# Reading the interface between a minibinder and Csm2

The surface covered here belongs to Csm2, a CRISPR system Cms protein from Parabacteroides. It is a largely helical strip where prolines, leucines and a tyrosine lie among lysines and arginines, and an 87-residue minibinder lays two helices across it. All structures and binding effects below are computed estimates that experiments would still have to confirm.

Target sequence: MYYDNNTKRKNFASSPQQSSGNRKKEEREAPDAFLSDNAFKQEWITVGADEGMITFADKAGKYMAPLHPNGDRECLSKAQIRNVFGEIKRIQLKGIDKPEGRSAFLLLKPKVAYAEGRNRTKGLTLFKKIFDKGWQYAGKSQATYNNFCALLEAILAYHKAYGGKD

Starting binder: SSDDSESKEERAQRIFERMMSEFRAGERELLNEFEEDLNDDDDDDDDDDDDDKAEREADYEELKEILEESYKDYREELRNMVFAKLS

In silico complex, binder last:
């Protein structure tokens, strides 16, 4: 037996518990819906930051931060990705064009997948999806890698600004 | 402790093999961490149920697939870095 995927979700979502309106603004959309509404642009990695990147990082950081001061089981916590960010900075220092840096870069993607698999939250899943989109362009040069780091750091800066936990 | 009457090609192959071995060690460390999570038998966090274990085992297989792709990518890129210097 397998799980029914998405053909029935609309009807279930509109079942009697769905008295609309009272939580609409606070509802955290699915990570893929966020990315449909806020398009990632490869030029942030291949060329560099622009105002669109800052707007994107602001919205992504808000998405990943707790919706309420009392906590949020779907937010991103920095503990979930602490080792990933330490490695991101170490790669930046080692140099992505050196074998050690390249090795660490190529192992970053599995590390993010592992972190997301340990504790799936919508915040961490959005982070992983953004990471994956940028990672495919990040490895071309030290400059593209530095741009990738800048995007992720901007997201985390806004995450902290919106009350994300360390 | 050097034994070198190696050609440039032989030295490149040794460097390549050493770097590939180091990459494999990195993969093994990550897999070992995941295997410890699976096999921990919940000494500290044992609110797992059977569905959670099955989900973690599926995540482990996905991780292995990602690591195999990363290995193939690294091998190709490392060959280019190491052997392109011979031309």
């Amino acid at each position: 037996m397998y799980y029914d995927n998405n053909t029935k979700r609309k009807n279930f979502a509109s079942s009697p518990q769905q008295s609309s309106g009272n939580r609409k603004k606070e509802e955290r959309e699915a990570p893929d819906a966020f990315l449909s509404d806020n398009a990632f642009k490869q030029e942030w990695i291949t060329v560099g930051a622009d105002e669109g990147m800052i707007t994107f990082a602001d919205k992504a950081g808000k998405y990943m931060a707790p919706l309420h001061p009392n906590g949020d089981r779907e937010c991103l916590s920095k503990a979930q990705i602490r080792n990933v960010f330490g490695e991101i900075k170490r790669i930046q220092l080692k140099g992505i064009d050196k074998p050690e840096g390249r090795s660490a870069f190529l192992l970053l993607k599995p590390k993010v997948a592992y972190a997301e698999g340990r504790n799936r939250t919508k915040g961490l899943t959005l982070f992983k999806k953004i990471f994956d989109k940028g990672w495919q362009y990040a490895g071309k040069s030290q400059a593209t890698y530095n741009n990738f780091c800048a995007l992720l750091e901007a997201i985390l800066a806004y995450h902290k600004a919106y009350g994300g936990k360390d | 402790s050097s034994d070198d009457s190696e050609s440039k090609e032989e030295r490149a192959q040794r460097i390549f093999e050493r770097m590939m071995s180091e990459f494999r060690a990195g993969e093994r460390e990550l897999l070992n961490e995941f295997e410890e999570d699976l096999n921990d038998d919940d000494d500290d966090d044992d609110d797992d149920d059977d569905d959670d274990k099955a989900e973690r085992e599926a995540d482990y297989e996905e991780l292995k697939e990602i690591l195999e792709e990363s290995y193939k990518d690294y091998r190709e890129e490392l060959r280019n870095m190491v052997f392109a210097k011979l031309s």

At one end of the strip, the target's Pro99 and Arg102 meet the binder's second helix. Leu106, Leu107 and Pro110 occupy the middle, while Tyr114, Arg118 and Arg120 mark the far end. Every mutation is made in the binder and compared with the reference, the best design so far, which at first is the starting sequence.

1. Ile66Leu is predicted to improve binding. On the binder's second helix, isoleucine rests against the target's Lys109 and Pro110, whereas leucine touches only Pro110. The contacts alone don't explain the gain, but leucine branches farther from the backbone and generally sits more comfortably in a helix. This design becomes the reference.

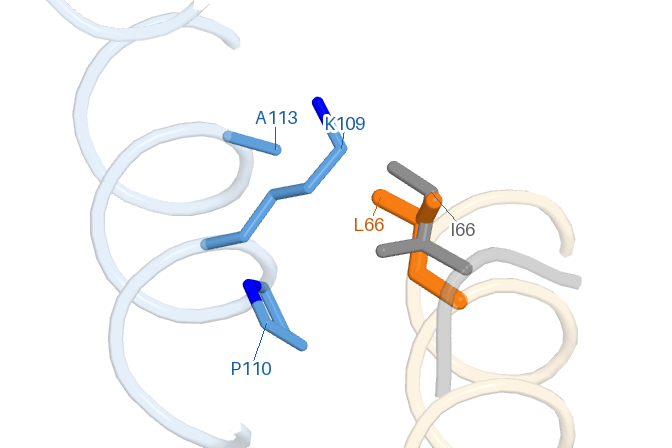
Ile66Leu beside Lys109, Pro110 and Ala113, with the old side chain in gray, the new one in orange and target residues in blue. In every panel, a dashed line is a polar contact in that particular model; the text follows the consensus of the predictions, so the two can differ.

2. Asp41Arg is computed to be neutral. The aspartate lies in a binder loop with no lasting hold on the target, and arginine only grazes the target's Arg118. Reversing a charge this peripheral seems to matter little, and Asp41 stays.

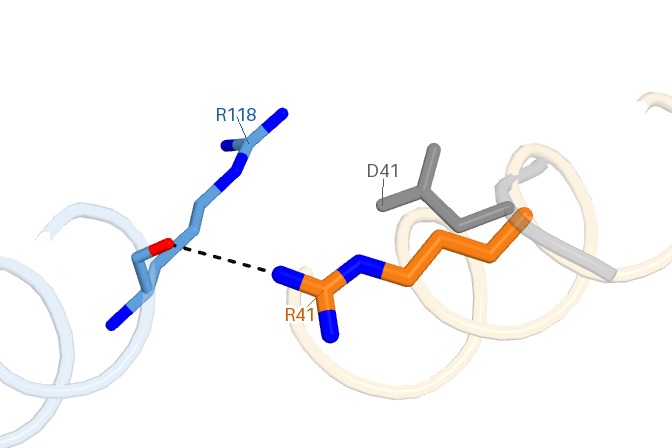
Asp41Arg with the target's Arg118.

3. Leu30Val is predicted to impair binding. From the first helix, leucine reaches the target's Pro110, Lys111 and Tyr114, while the shorter valine retains only Lys111. It probably leaves the proline and tyrosine rings less well covered, so leucine is kept.

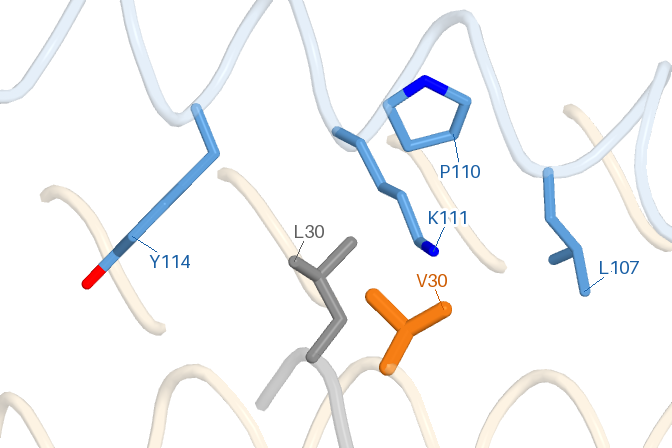
Leu30Val opposite the target's Leu107, Pro110, Lys111 and Tyr114.

4. Leu66Val is computed to be unfavorable, and the reference stands. Both side chains lie against the target's Pro110, so no partner is lost. Like the original isoleucine, however, valine branches right next to the backbone. That both trail leucine suggests that shape or helix preference matters here.

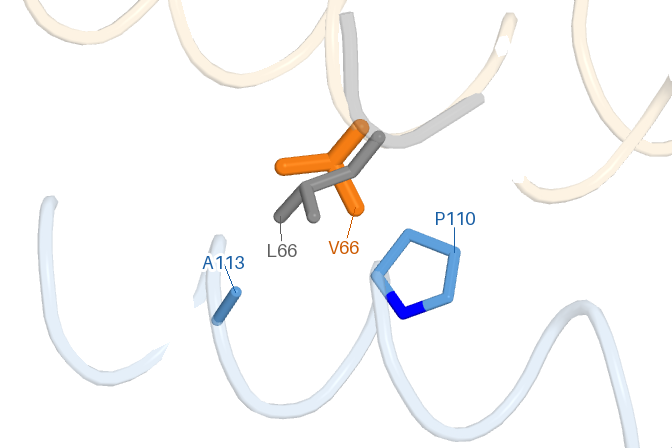
Leu66Val near the target's Pro110 and Ala113.

5. Phe23Asn is predicted to be harmful and is dropped. The phenylalanine, on the first helix, nestles against the target's Ser103 and Leu107. With asparagine, the binder cannot be placed reliably, so its new contacts are unknown. A small polar amide is plausibly a poor substitute for a broad ring beside a leucine.

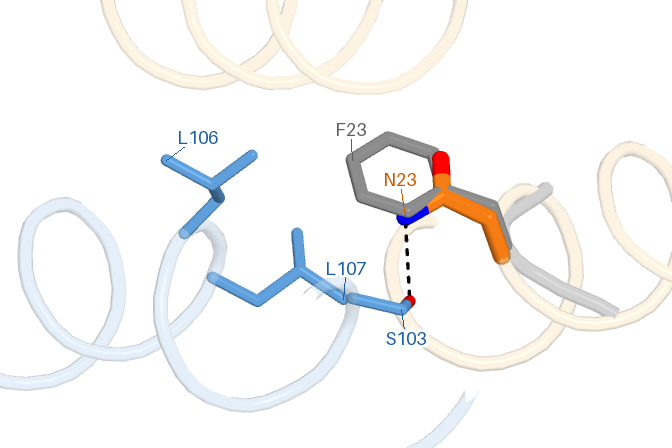
Phe23Asn with the target's Ser103, Leu106 and Leu107.

6. Asp37Asn leaves predicted binding about where it was. This first-helix aspartate hydrogen-bonds to the target's Tyr114 and forms a salt bridge with Arg118. Asparagine preserves the hydrogen bond and still leans on Arg118, but has no charge to pair with it. The salt bridge therefore looks dispensable, though with nothing gained the reference keeps Asp37.

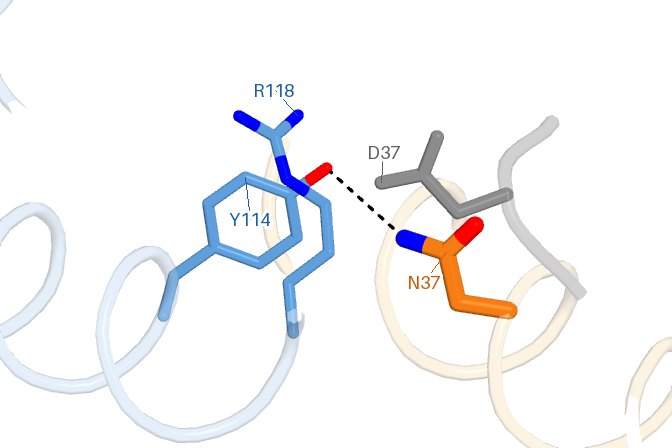
Asp37Asn alongside the target's Tyr114 and Arg118.

7. Tyr74Trp is predicted to impair binding. Tyrosine on the second helix lies against the target's Arg102, Ser103 and Leu106, and hydrogen-bonds to the backbone of Pro99. Tryptophan touches all of these but loses the hydrogen bond. Elsewhere, the binder's Leu66, Ser70 and Leu78 lose their packing against Pro110, Leu106 and Pro99, respectively. The larger ring may be nudging the helix out of its seat, and tyrosine remains.

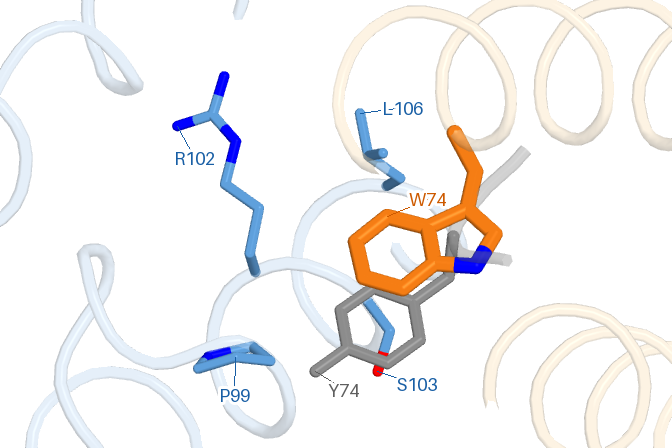
Tyr74Trp among the target's Pro99, Arg102, Ser103 and Leu106.

8. Leu30Ala is computed to be unfavorable. Where leucine spans the target's Pro110, Lys111 and Tyr114, alanine's methyl group makes no persistent contact. Together with the valine result, this suggests that the position needs reach as well as nonpolar character. The reference is unchanged.

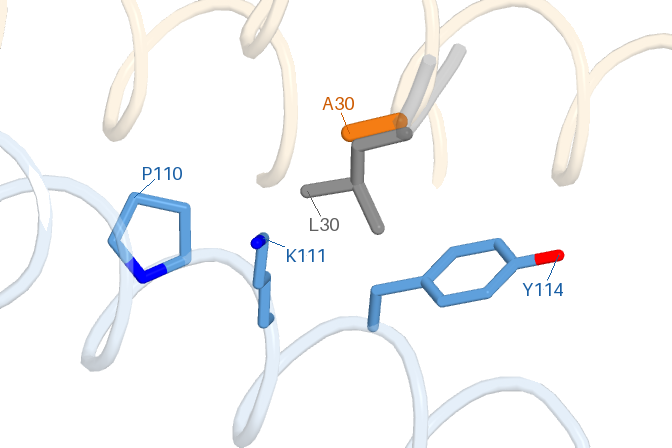
Leu30Ala across from the target's Pro110, Lys111 and Tyr114.

9. Phe23Asp is predicted to be very harmful and is discarded. The ring that covers the target's Ser103 and Leu107 is gone, and no dependable binding arrangement emerges. Aspartate is about the size of asparagine, so its heavier penalty may reflect the cost of taking a charge out of water. The target's overall wealth of positive residues appears to offer no rescue.

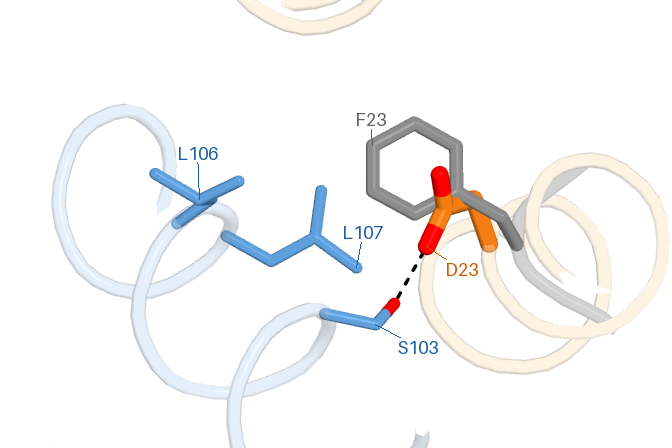
Phe23Asp by the target's Ser103, Leu106 and Leu107.

10. Ser70Phe is computed to be strongly unfavorable. This second-helix serine sits against the target's Leu106 and hydrogen-bonds to its backbone. The phenylalanine design yields no trustworthy placement. The chains probably approach too closely here to admit a ring, which also cannot supply the hydrogen bond. Serine stays.

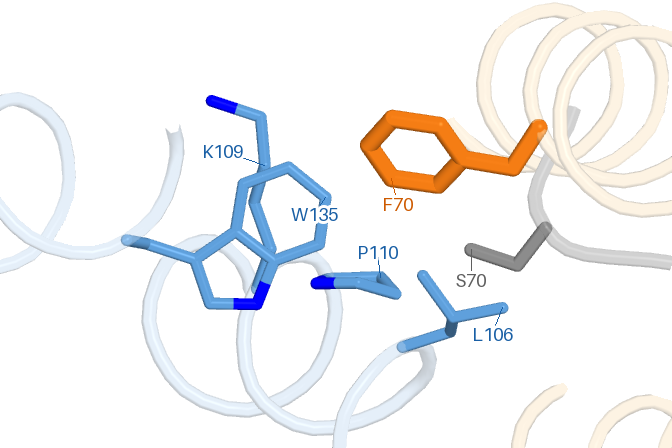
Ser70Phe with the target's Leu106, Lys109, Pro110 and Trp135.

11. Glu77Trp is predicted to improve binding greatly. Glutamate, late in the second helix, forms a salt bridge with the target's Arg102. Tryptophan instead spreads over Asp97, Lys98, Pro99 and Arg102, taking in the loop just before the target helix. Its flat ring suits proline and the long side chains of lysine and arginine. That broader coverage seems to outweigh losing the salt bridge, along with the packing of the binder's Asp37 on Arg118 and Met81 on Arg102. This design, carrying Leu66 and Trp77, is the new reference.

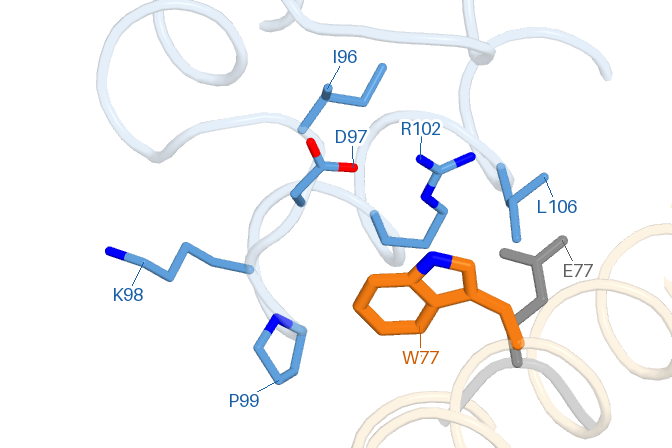
Glu77Trp beside the target's Ile96, Asp97, Lys98, Pro99, Arg102 and Leu106.

12. Phe34Ala is predicted to be helpful. Both residues touch the target's Tyr114 from the first helix, but the surrounding contacts shift. The binder's Asp59 now rests on Tyr114, and its Arg56 lies against Arg118 despite their like charges. Meanwhile, the binder's Leu30 lets go of Pro110 and Tyr114. Removing the ring may allow the second helix to settle closer, although these mixed changes leave the cause uncertain. Ala34 joins the reference.

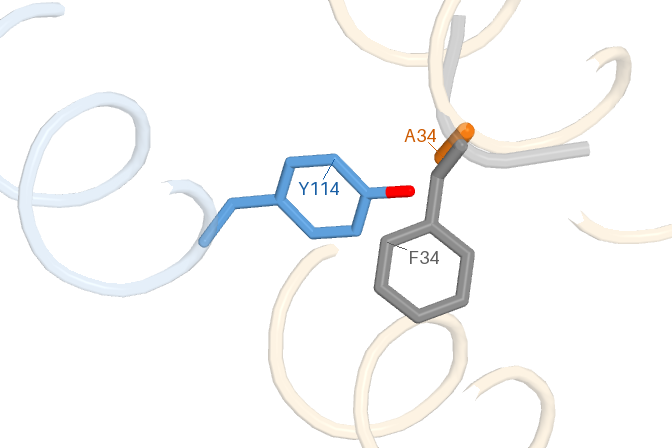
Phe34Ala next to the target's Tyr114.

13. Asp41Arg, now made in the updated reference, is predicted to be harmless but no help. Neither aspartate nor arginine keeps up a contact with the target. The loop position apparently remains outside the working interface, and the mutation is not adopted.

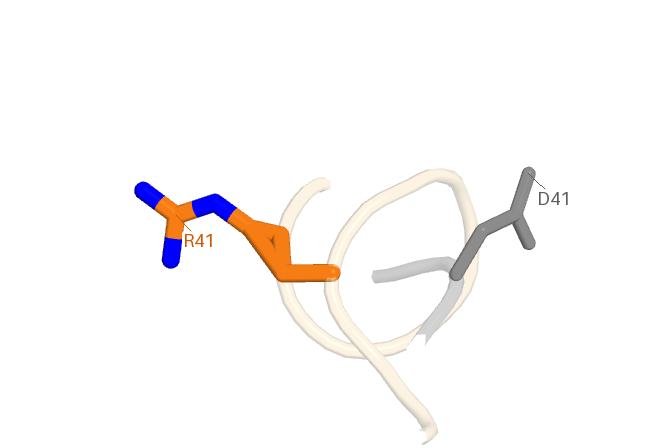
Asp41Arg with the old binder overlaid on the new pose and no target residue near enough to draw.

14. Leu30Asp is predicted to impair binding severely. In this reference, leucine touches only the target's Lys111, so an acid might seem a natural partner. Yet the aspartate design has no reliable docked position. Leucine likely covers the hydrocarbon stem of the lysine, a job that a short, charged side chain does poorly. Leu30 is retained.

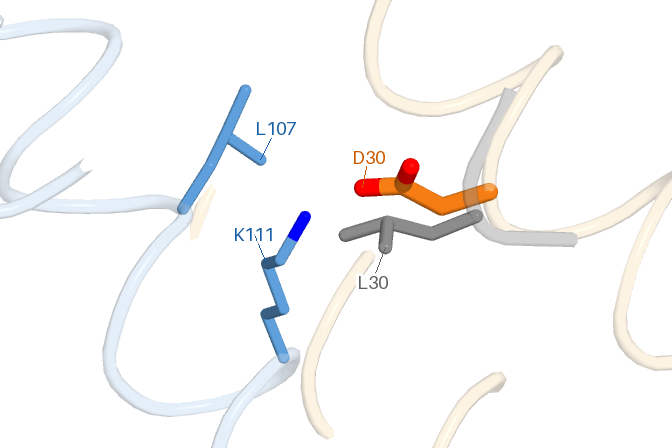
Leu30Asp overlaid on the earlier design's pose, with the target's Leu107 and Lys111.

15. Glu33Asp is computed to make little difference. The first-helix glutamate just brushes the target's Tyr114, and the shorter aspartate falls out of regular contact. So marginal a touch probably contributes little, and the reference keeps Glu33.

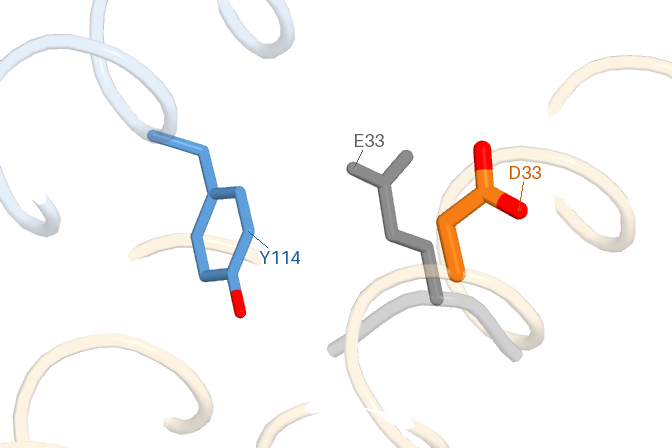
Glu33Asp near the target's Tyr114.

The best design overall is Phe34Ala/Ile66Leu/Glu77Trp. It is predicted to bind far better than the starting binder, and its interface is modelled with confidence.

Final binder: SSDDSESKEERAQRIFERMMSEFRAGERELLNEAEEDLNDDDDDDDDDDDDDKAEREADYEELKELLEESYKDYREWLRNMVFAKLS

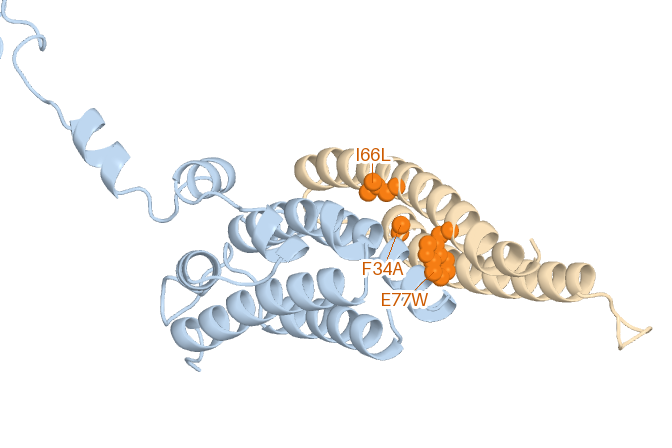
The whole final complex, with the target in pale blue, the binder in pale orange and the side chains that differ from the start as orange spheres.

For this surface, the predictions favor well-fitted nonpolar coverage. On the binder's first helix, that means phenylalanine at 23 against the target's Ser103 and Leu107, leucine at 30 against Lys111, and a small alanine at 34 beside Tyr114. On the second helix, they favor leucine at 66 over the target's Pro110, serine at 70 against Leu106, tyrosine at 74 reaching the Pro99 backbone, and tryptophan at 77 across the patch from Asp97 to Arg102.

The computed results argue against polar or charged replacements at binder position 23, shorter or acidic ones at 30, early branching at 66, and added bulk at 70 or 74. The tested changes at 33, 37 and 41 make little predicted difference. The binder's Asp52 and Asp59 do form salt bridges at the target's Arg118 and Arg120 end, but their value is untested. Despite the target's many positive charges, the largest predicted gain comes from trading a salt bridge for an aromatic ring with room to fit.